# Binder notes: the helix-and-strand site on a 2-dehydropantoate 2-reductase

This site asks a small protein to do two jobs at once. One part of the target surface is greasy and aromatic, with F182, Y183 and L186 on a helix and F233 and L235 in a nearby loop. Beside it runs a strand, R175 to V177, continuing into S178 and N179, whose backbone can pair with a strand from a partner. Charge is scattered around both: R168, R169 and R175 are positive, D236 negative. A binder has to bury the greasy part, follow the strand and avoid stranding a charge.

The target is 2-dehydropantoate 2-reductase from a member of the Desulfurococcaceae, an enzyme family that makes pantoate on the route to vitamin B5. All structures and binding outcomes on this page are computed, and none has been measured at the bench.

Target sequence: MEYCIIGGGAVGGILAYYLHKGGFGGRIGVFYRRNDSIKAVEEAGGIFVEAGGEPYLVPVTPLHYTTLDVSCEFVVNAVKAVDVPSTLGLMRHLSHSSRVVVMVQNGFGSLELAEEEMPDKCVAAGVVYFGGERVGENYVKHTGGNSIILGSRRGLCHGLMDLAAALRRGGCDARVVSNIDFYRWLKLALNSVVNPLTAIAMARNRVVLLDEARPLVELILDEVVEAAGIHGFNLDKRQLVKHVLNGARSTGENYSSMAQDVARGRRTEVDYINGFIARTLESAGRGLTVNKIITLIIHLIEGWREYEGHS

The binder is a 63-residue minibinder. Its helix 2 lies over the greasy patch, with F31, F34, L35 and A38 facing the target. Its strand 1 runs along the target strand, where V46 and Y48 make backbone hydrogen bonds to S178 and V176. On helix 1, E8 forms a salt bridge with target R175.

Starting binder: MSSSDSAEHVIIQKYKKGEPLTEEQAEILDFLMFLLDALPGDEPLVFYYENSKGEEAVAELSK

Folding the sequences together gives this model.
Amino acid sequence: MEYCIIGGGAVGGILAYYLHKGGFGGRIGVFYRRNDSIKAVEEAGGIFVEAGGEPYLVPVTPLHYTTLDVSCEFVVNAVKAVDVPSTLGLMRHLSHSSRVVVMVQNGFGSLELAEEEMPDKCVAAGVVYFGGERVGENYVKHTGGNSIILGSRRGLCHGLMDLAAALRRGGCDARVVSNIDFYRWLKLALNSVVNPLTAIAMARNRVVLLDEARPLVELILDEVVEAAGIHGFNLDKRQLVKHVLNGARSTGENYSSMAQDVARGRRTEVDYINGFIARTLESAGRGLTVNKIITLIIHLIEGWREYEGHS
Amino acid sequence: MSSSDSAEHVIIQKYKKGEPLTEEQAEILDFLMFLLDALPGDEPLVFYYENSKGEEAVAELSK
């Protein structure tokens, strides 16, 4: 396989779409945990990706997490942050043949786990600015955006420019940067506001723009600025608020990934977003934080959804 | 299609030369300056891109 994607959900499916369009016929393998997903992809001959029109069938080879007789030039891990631990063994195995491994999860924690698992590998991250929804076992709806920021904490990973070029040829605005952690902090700021507020309100991203939301936006971002400072980044609060509100406005008609998770009774990424900010501040001696309260509210919602679903 | 300079590279070059920017480019530059100011010390803002010759290149903005 030229491209191996771990996880055929919203992000993985859209990446497969871009790589198919831009990869010059490179083979795409997609790893699934569940046999139902593999069967659906085999029967259709790929993943359907819908981007405002008729669905496009993206030809991929569906693979199980236990399929280890596969060689991959590029590995992209596109499972949700909560599922990354179950993929570490597969990633380590695939990394032996790969030029680069890329982690595209929201929040902080997933890149760090991958680096610990593969200390001799140049592990990159992707900060995703496109969205989608998995609406069937092999059907993904692309709901907006077209960009990704790629980079590592260790300079420029070999092959990352080639991966970015393939994505760009496929219609993705793929950019390669130094100091990927800085861009991860900017995305974290956006997610720390948009994701929990939309999940709590069960609303589209534009809910963040309400006058009633503004005090909470300010409180959340005060703590993001403080937490980023502990990590060496001096984020100006006024400009950060502008950045976050512009992001919410430009995607205002979309549901966040966290709102989607809550609606479906799934675990959210809150521990990797607001929970990370809270833990950073707690480790620095702060008492109770707004980000901790938000984390607890989302945990309550998750627990209630699980109780209603009898699991 | 030949690869072109990245949007960041074009904007950074125009800024360094004092050339006029479109409204969209000026907003992007404002954001790039926010990013630069947030970095520790004298660390430059760095973007890797493929130039019009297909070669790996670097766009850099310093304080």
């Amino acid at each position: 396989m030229e491209y191996c994607i771990i996880g055929g959900g919203a992000v993985g499916g859209i990446l497969a779409y871009y790589l198919h369009k831009g990869g010059f016929g490179g083979r795409i393998g997609v790893f699934y945990r569940r046999n139902d997903s593999i069967k659906a992809v085999e029967e259709a001959g790929g993943i359907f990706v819908e981007a405002g029109g008729e669905p496009y069938l993206v030809p991929v080879t569906p693979l199980h997490y236990t399929t280890l007789d596969v060689s991959c030039e590029f590995v992209v891990n596109a499972v949700k942050a909560v599922d990354v631990p179950s993929t570490l063994g597969l990633m380590r195995h695939l990394s032996h043949s790969s030029r680069v491994v890329v982690m595209v999860q929201n929040g902080f924690g997933s890149l760090e786990l991958a680096e610990e698992e593969m200390p001799d590998k140049c592990v990159a991250a992707g900060v995703v600015y496109f969205g989608g929804e998995r609406v069937g076992e092999n059907y993904v709806k692309h709901t907006g955006g077209n960009s990704i920021i790629l980079g590592s904490r260790r300079g420029l990973c070999h092959g990352l420019m080639d991966l970015a070029a393939a994505l760009r040829r496929g219609g993705c605005d793929a950019r390669v940067v130094s100091n990927i952690d800085f861009y991860r902090w900017l995305k974290l700021a956006l997610n720390s506001v948009v994701n929990p507020l939309t999940a709590i309100a069960m609303a589209r991203n534009r809910v963040v723009l309400l006058d009633e939301a503004r005090p909470l936006v300010e409180l959340i971002l005060d703590e993001v600025v403080e937490a980023a400072g502990i990590h060496g980044f001096n984020l100006d609060k006024r400009q950060l608020v502008k950045h976050v509100l512009n992001g919410a406005r430009s995607t205002g008609e979309n549901y966040s990934s966290m709102a989607q998770d809550v609606a479906r009774g799934r675990r959210t990424e809150v521990d990797y977003i607001n929970g990370f900010i809270a833990r950073t501040l707690e480790s620095a001696g702060r008492g109770l934080t707004v980000n901790k309260i938000i984390t607890l509210i989302i945990h309550l919602i998750e627990g209630w959804r699980e109780y209603e679903g009898h699991s | 299609m030949s690869s072109s300079d990245s949007a960041e590279h074009v904007i950074i070059q125009k800024y360094k030369k004092g050339e006029p920017l479109t409204e969209e480019q000026a907003e992007i530059l404002d954001f790039l300056m926010f990013l630069l100011d947030a970095l520790p010390g004298d660390e430059p803002l760095v973007f890797y891109y493929e130039n019009s010759k297909g070669e790996e290149a670097v766009a850099e903005l310093s304080k």

Each round below changes the incumbent, meaning the best design so far.

1. Round 1 tries E56P, on strand 2 of the binder. Predicted change in binding: none, so the incumbent stays. E56 rests against target M161, and P56 has no lasting contact with the target. Losing that contact costs nothing visible in the model, which suggests that it contributes little.

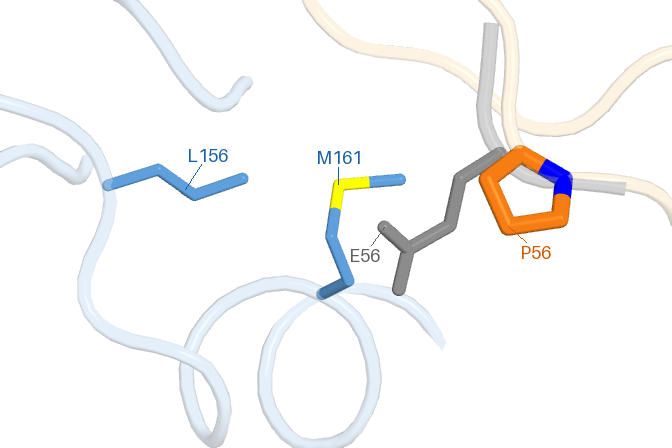
Close-up of E56P, with the old side chain in gray, the new one in orange and target residues L156 and M161 in blue. These views use one predicted model apiece and draw its polar contacts as dashes; the text goes by what most predictions agree on, which may be fewer bonds.

2. Round 2 tries A38F, on helix 2. For this variant, predicted affinity for the target falls relative to the incumbent, which is kept. A38 is a small residue tucked against target F182 and L235, and its backbone hydrogen-bonds with that of N234. With F38 the model finds no placement it trusts, so the new contacts can't be read. The likely reason is size: a phenyl ring may not fit where a methyl group did.

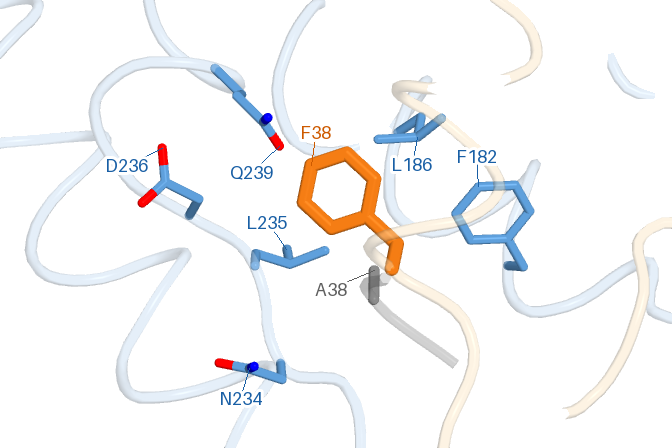
Close-up of A38F, with target residues F182, L186, N234, L235, D236 and Q239.

3. Round 3 makes two substitutions together, A7D + L39S, both in binder loops. The pair is predicted to outperform the incumbent by a wide margin and becomes the new incumbent. A7 had no lasting contact; D7 sits near target D173, a like charge that would not be expected to help. L39 lay against F182 and F233, while S39 keeps only F182. Elsewhere, F31 gains L186, L45 gains F182 and F47 gains Y183. Those added contacts may account for the improvement, but nothing here separates one substitution from the other.

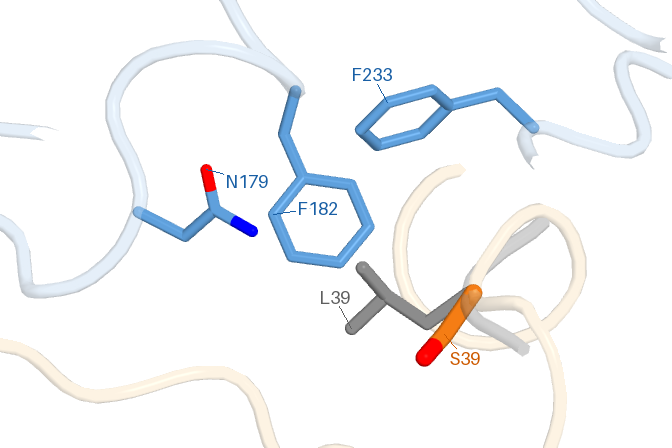
Close-up of L39S, with target residues N179, F182 and F233.

4. Round 4 tries E8M, on helix 1. It is predicted to be a loss for binding, and the incumbent stays. E8 both touches target R175 and forms a salt bridge with it. M8 still touches R175 but has no charge to offer. M1 picks up a contact with R168, and D7 is no longer close to D173, yet neither change makes up the difference. The lost salt bridge is the likeliest cause.

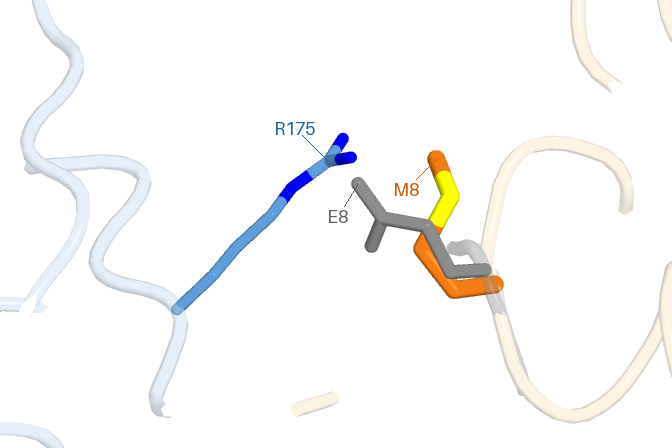
Close-up of E8M, with target residue R175.

5. Round 5 returns to strand 2 with E56Q. The predicted binding change is again none, and the incumbent is unchanged. Both E56 and Q56 lie against target M161. Glutamine is nearly the same size as glutamate but uncharged, so the negative charge here seems to matter little.

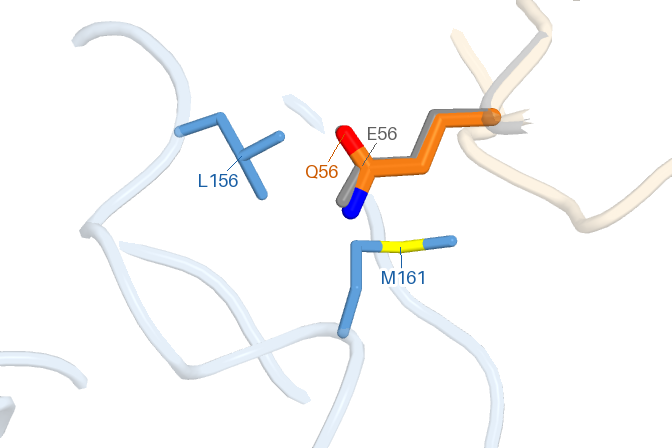
Close-up of E56Q, with target residues L156 and M161.

6. Round 6 tries F47K, on strand 1. Predicted affinity falls far below that of the incumbent, which is retained. F47 covers target V177 and Y183, a greasy and aromatic pairing. For K47 the model gives no dependable pose, so its contacts are unknown. A charged lysine is a poor replacement for a ring buried against such neighbors, which plausibly explains the drop.

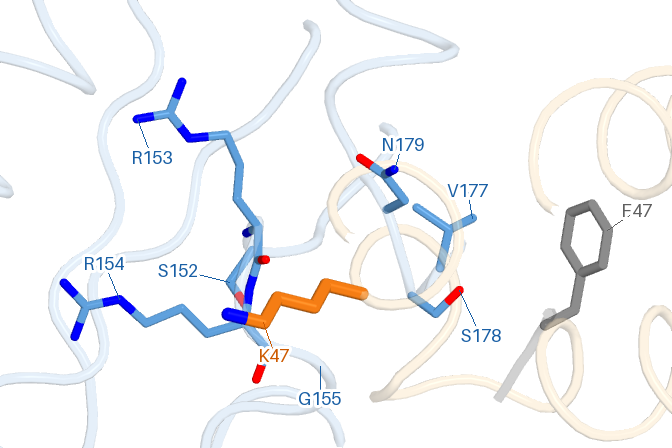
Close-up of F47K, with the variant laid onto the earlier design's pose and target residues S152, R153, R154, G155, V177, S178 and N179.

7. Round 7 combines S6T + Y48F, the first in a loop and the second on strand 1. The set is predicted to match the incumbent, which is not replaced. Residue 6 stays at the fringe of R175 in both versions. Y48 and F48 share the same neighbors, L156, M161, V176, V177 and S178, and the same backbone hydrogen bond with V176. The two side chains differ only by a hydroxyl, so the ring probably does most of the work at position 48.

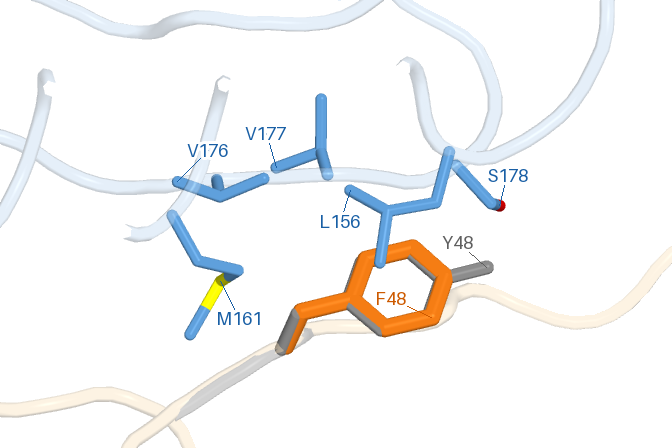
Close-up of Y48F, with target residues L156, M161, V176, V177 and S178.

8. Round 8 combines F31G + F34M, both on helix 2. The pair is predicted to be a large loss for binding, and the incumbent stands. F31 covers target L186 and H243; G31, with no side chain, keeps no lasting contact. F34 reaches L186, Q239 and L240, while M34 holds only Q239. Much of the greasy cover is gone, which probably explains the fall, although the two losses can't be weighed separately.

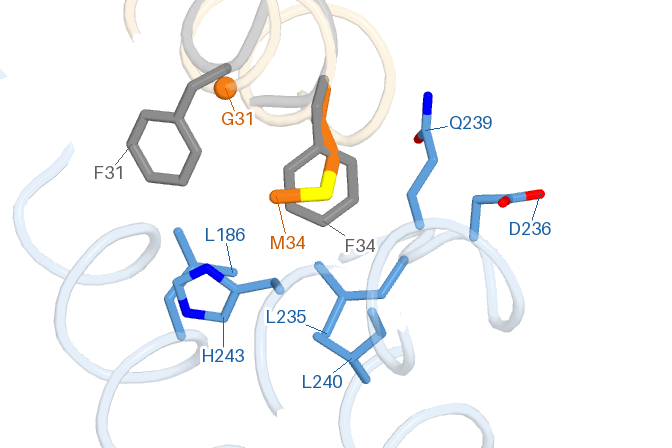
Close-up of F31G and F34M, with target residues L186, L235, D236, Q239, L240 and H243.

9. Round 9 combines P44F + E56L, in a loop and on strand 2. Predicted change in binding: a large decrease, so the incumbent remains. P44 only grazes F182, and E56 rests on M161. The model can't place the double variant with confidence, so the contacts don't explain the result. E56 tolerated proline and glutamine, but leucine was never tried there alone, and the blame can't be assigned to either substitution.

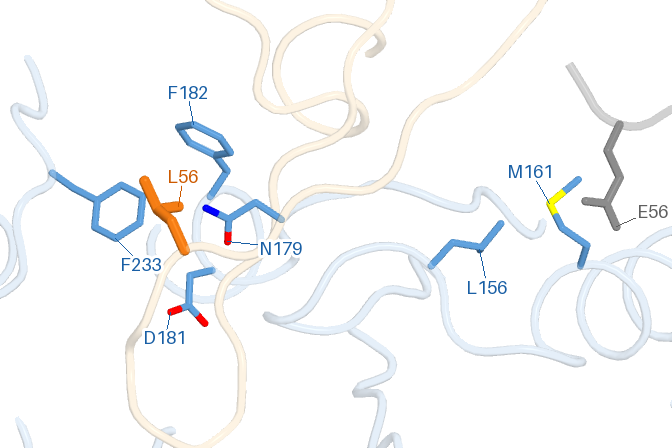
Close-up of E56L, with the variant laid onto the earlier design's pose and target residues L156, M161, N179, D181, F182 and F233.

10. Round 10 combines Y48H + E50K, both on strand 1. Predicted affinity falls relative to the incumbent, which is kept. H48 holds on to L156, M161, V176 and V177 and to the backbone bond with V176, and it trades its packing against S178 for a hydrogen bond. K50 adds contact with M161 and a salt bridge with target D162. On helix 2, F34 loses L240. The new polar contacts evidently don't pay for the change; the smaller, more polar ring at position 48 may be part of the reason.

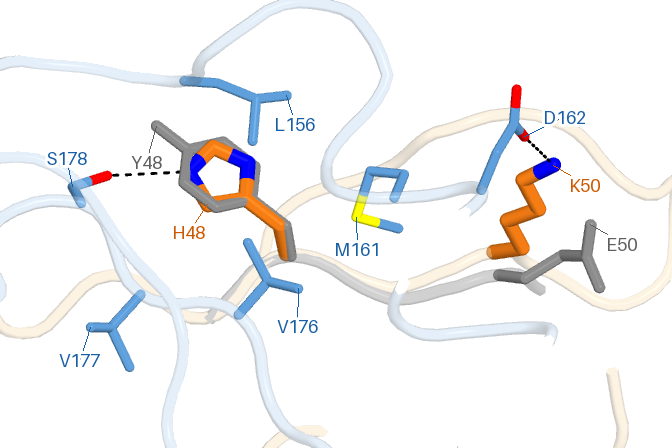
Close-up of Y48H and E50K, with target residues L156, M161, D162, V176, V177 and S178.

11. Round 11 tries L35A, on helix 2. The variant is predicted to outperform the incumbent and takes its place. L35 lay against Y183 and L186; A35 touches F182 instead. F31 now meets F182 and Y183, and F34 also meets F182, while F31 gives up H243, F34 gives up L240 and L45 gives up F182. A plausible reading is that the smaller side chain lets the two phenylalanines settle closer to the target's aromatic residues.

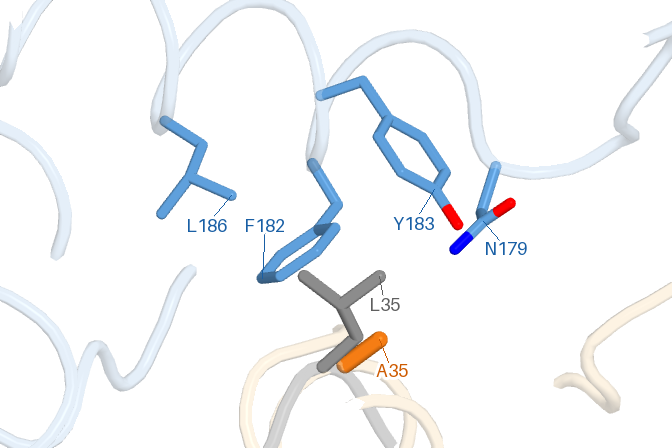
Close-up of L35A, with target residues N179, F182, Y183 and L186.

12. Round 12 tries L45V, on strand 1. It is predicted to be a gain for binding and becomes the incumbent. L45 lies against target N179, whereas V45 only skims S178 and N179. Contact is lost, not gained, so the contacts don't explain the improvement. At most, they suggest that a large greasy side chain has little to gain beside these polar residues.

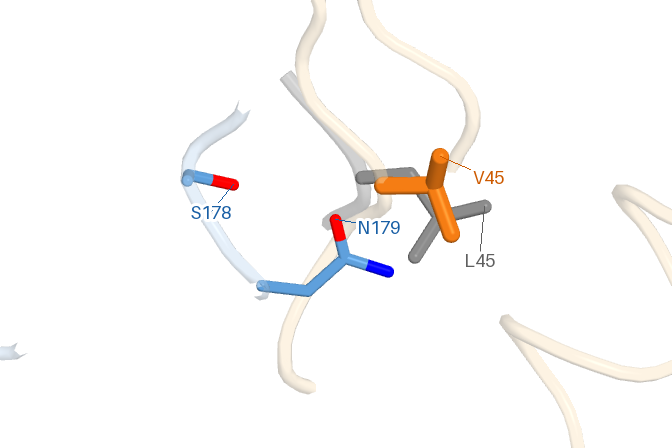
Close-up of L45V, with target residues S178 and N179.

13. Round 13 tries A38S, on helix 2. The predicted binding change is none, and the incumbent stays. A38 and S38 both touch F182 and both keep the backbone hydrogen bond with N234. Serine is only slightly larger than alanine, so it probably fits the same space, and its hydroxyl brings no evident benefit.

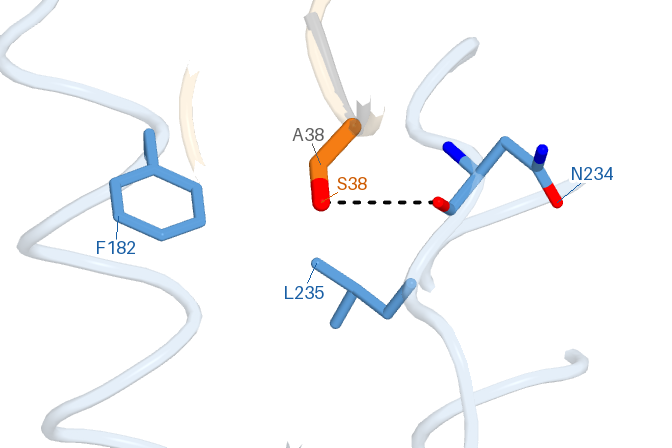
Close-up of A38S, with target residues F182, N234 and L235.

14. Round 14 tries D37Q, also on helix 2. Predicted affinity stays level with the incumbent, which is unchanged. D37 and Q37 alike come no nearer than the margin of N234. With so little contact before or after, a change of charge here would be expected to have little effect.

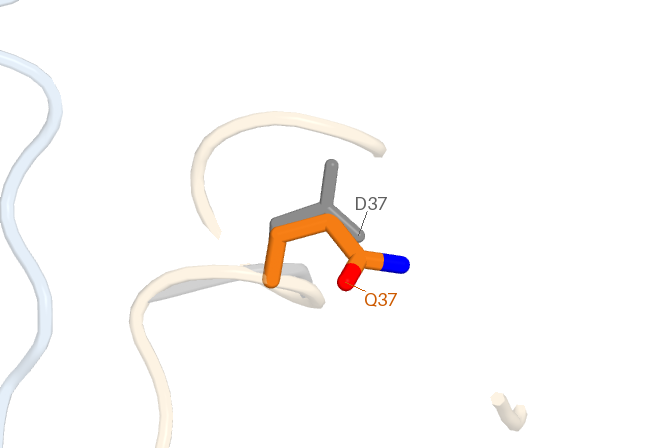
Close-up of D37Q, where no target residue is close enough to be drawn.

15. Round 15 tries A38L, on helix 2. The variant is predicted to underperform the incumbent badly, and the incumbent is kept. A38 touches F182 and pairs through its backbone with N234. For L38 no trustworthy pose emerges. Size is again the likely problem: serine is accepted here, while phenylalanine and leucine are not.

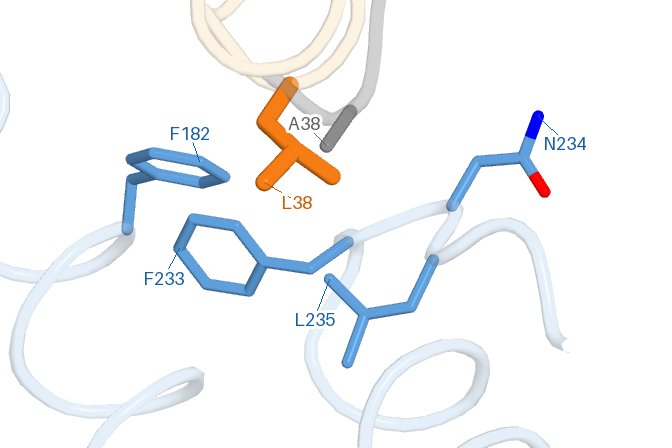
Close-up of A38L, with target residues F182, N234, L235 and F233.

The best design is therefore the incumbent from round 12, carrying A7D, L39S, L35A and L45V. It is predicted to bind far better than the starting design, and the model is confident of its pose. In that pose D7 joins E8 in a salt bridge with target R175, and P40 lies against G232 and F233.

Final binder: MSSSDSDEHVIIQKYKKGEPLTEEQAEILDFLMFALDASPGDEPVVFYYENSKGEEAVAELSK

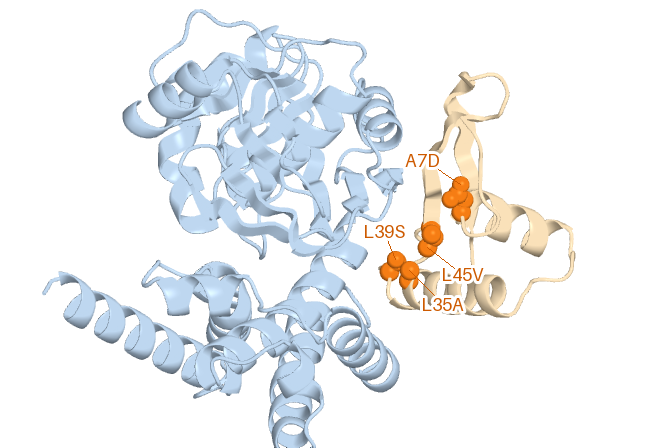
The whole final complex, with the target in pale blue, the binder in pale orange and the side chains that differ from the start as orange spheres.

What this target wants from a binder, as far as the predictions show, is aromatic cover on the helix and a close fit along the strand. They favor phenylalanine at positions 31 and 34, over F182, Y183, L186 and Q239, though those two were only tested together. Position 35 does better with alanine than leucine. Position 38 should stay small, alanine or serine, where the chain meets F182 and N234.

On strand 1, position 47 favors an aromatic side chain against V177, and lysine is best avoided. Position 48 takes tyrosine or phenylalanine beside L156, M161 and V176; histidine looks less suitable, though it was tried only alongside E50K. Valine is favored over leucine at position 45, for reasons the contacts leave open.

Near R175, the predictions favor keeping the negative charge of E8. D7 may help too, but its effect was never separated from that of L39S. Positions 37 and 56 tolerate the single changes tried and look like poor places to seek affinity. P44F + E56L is a pairing to avoid, with the culprit unknown.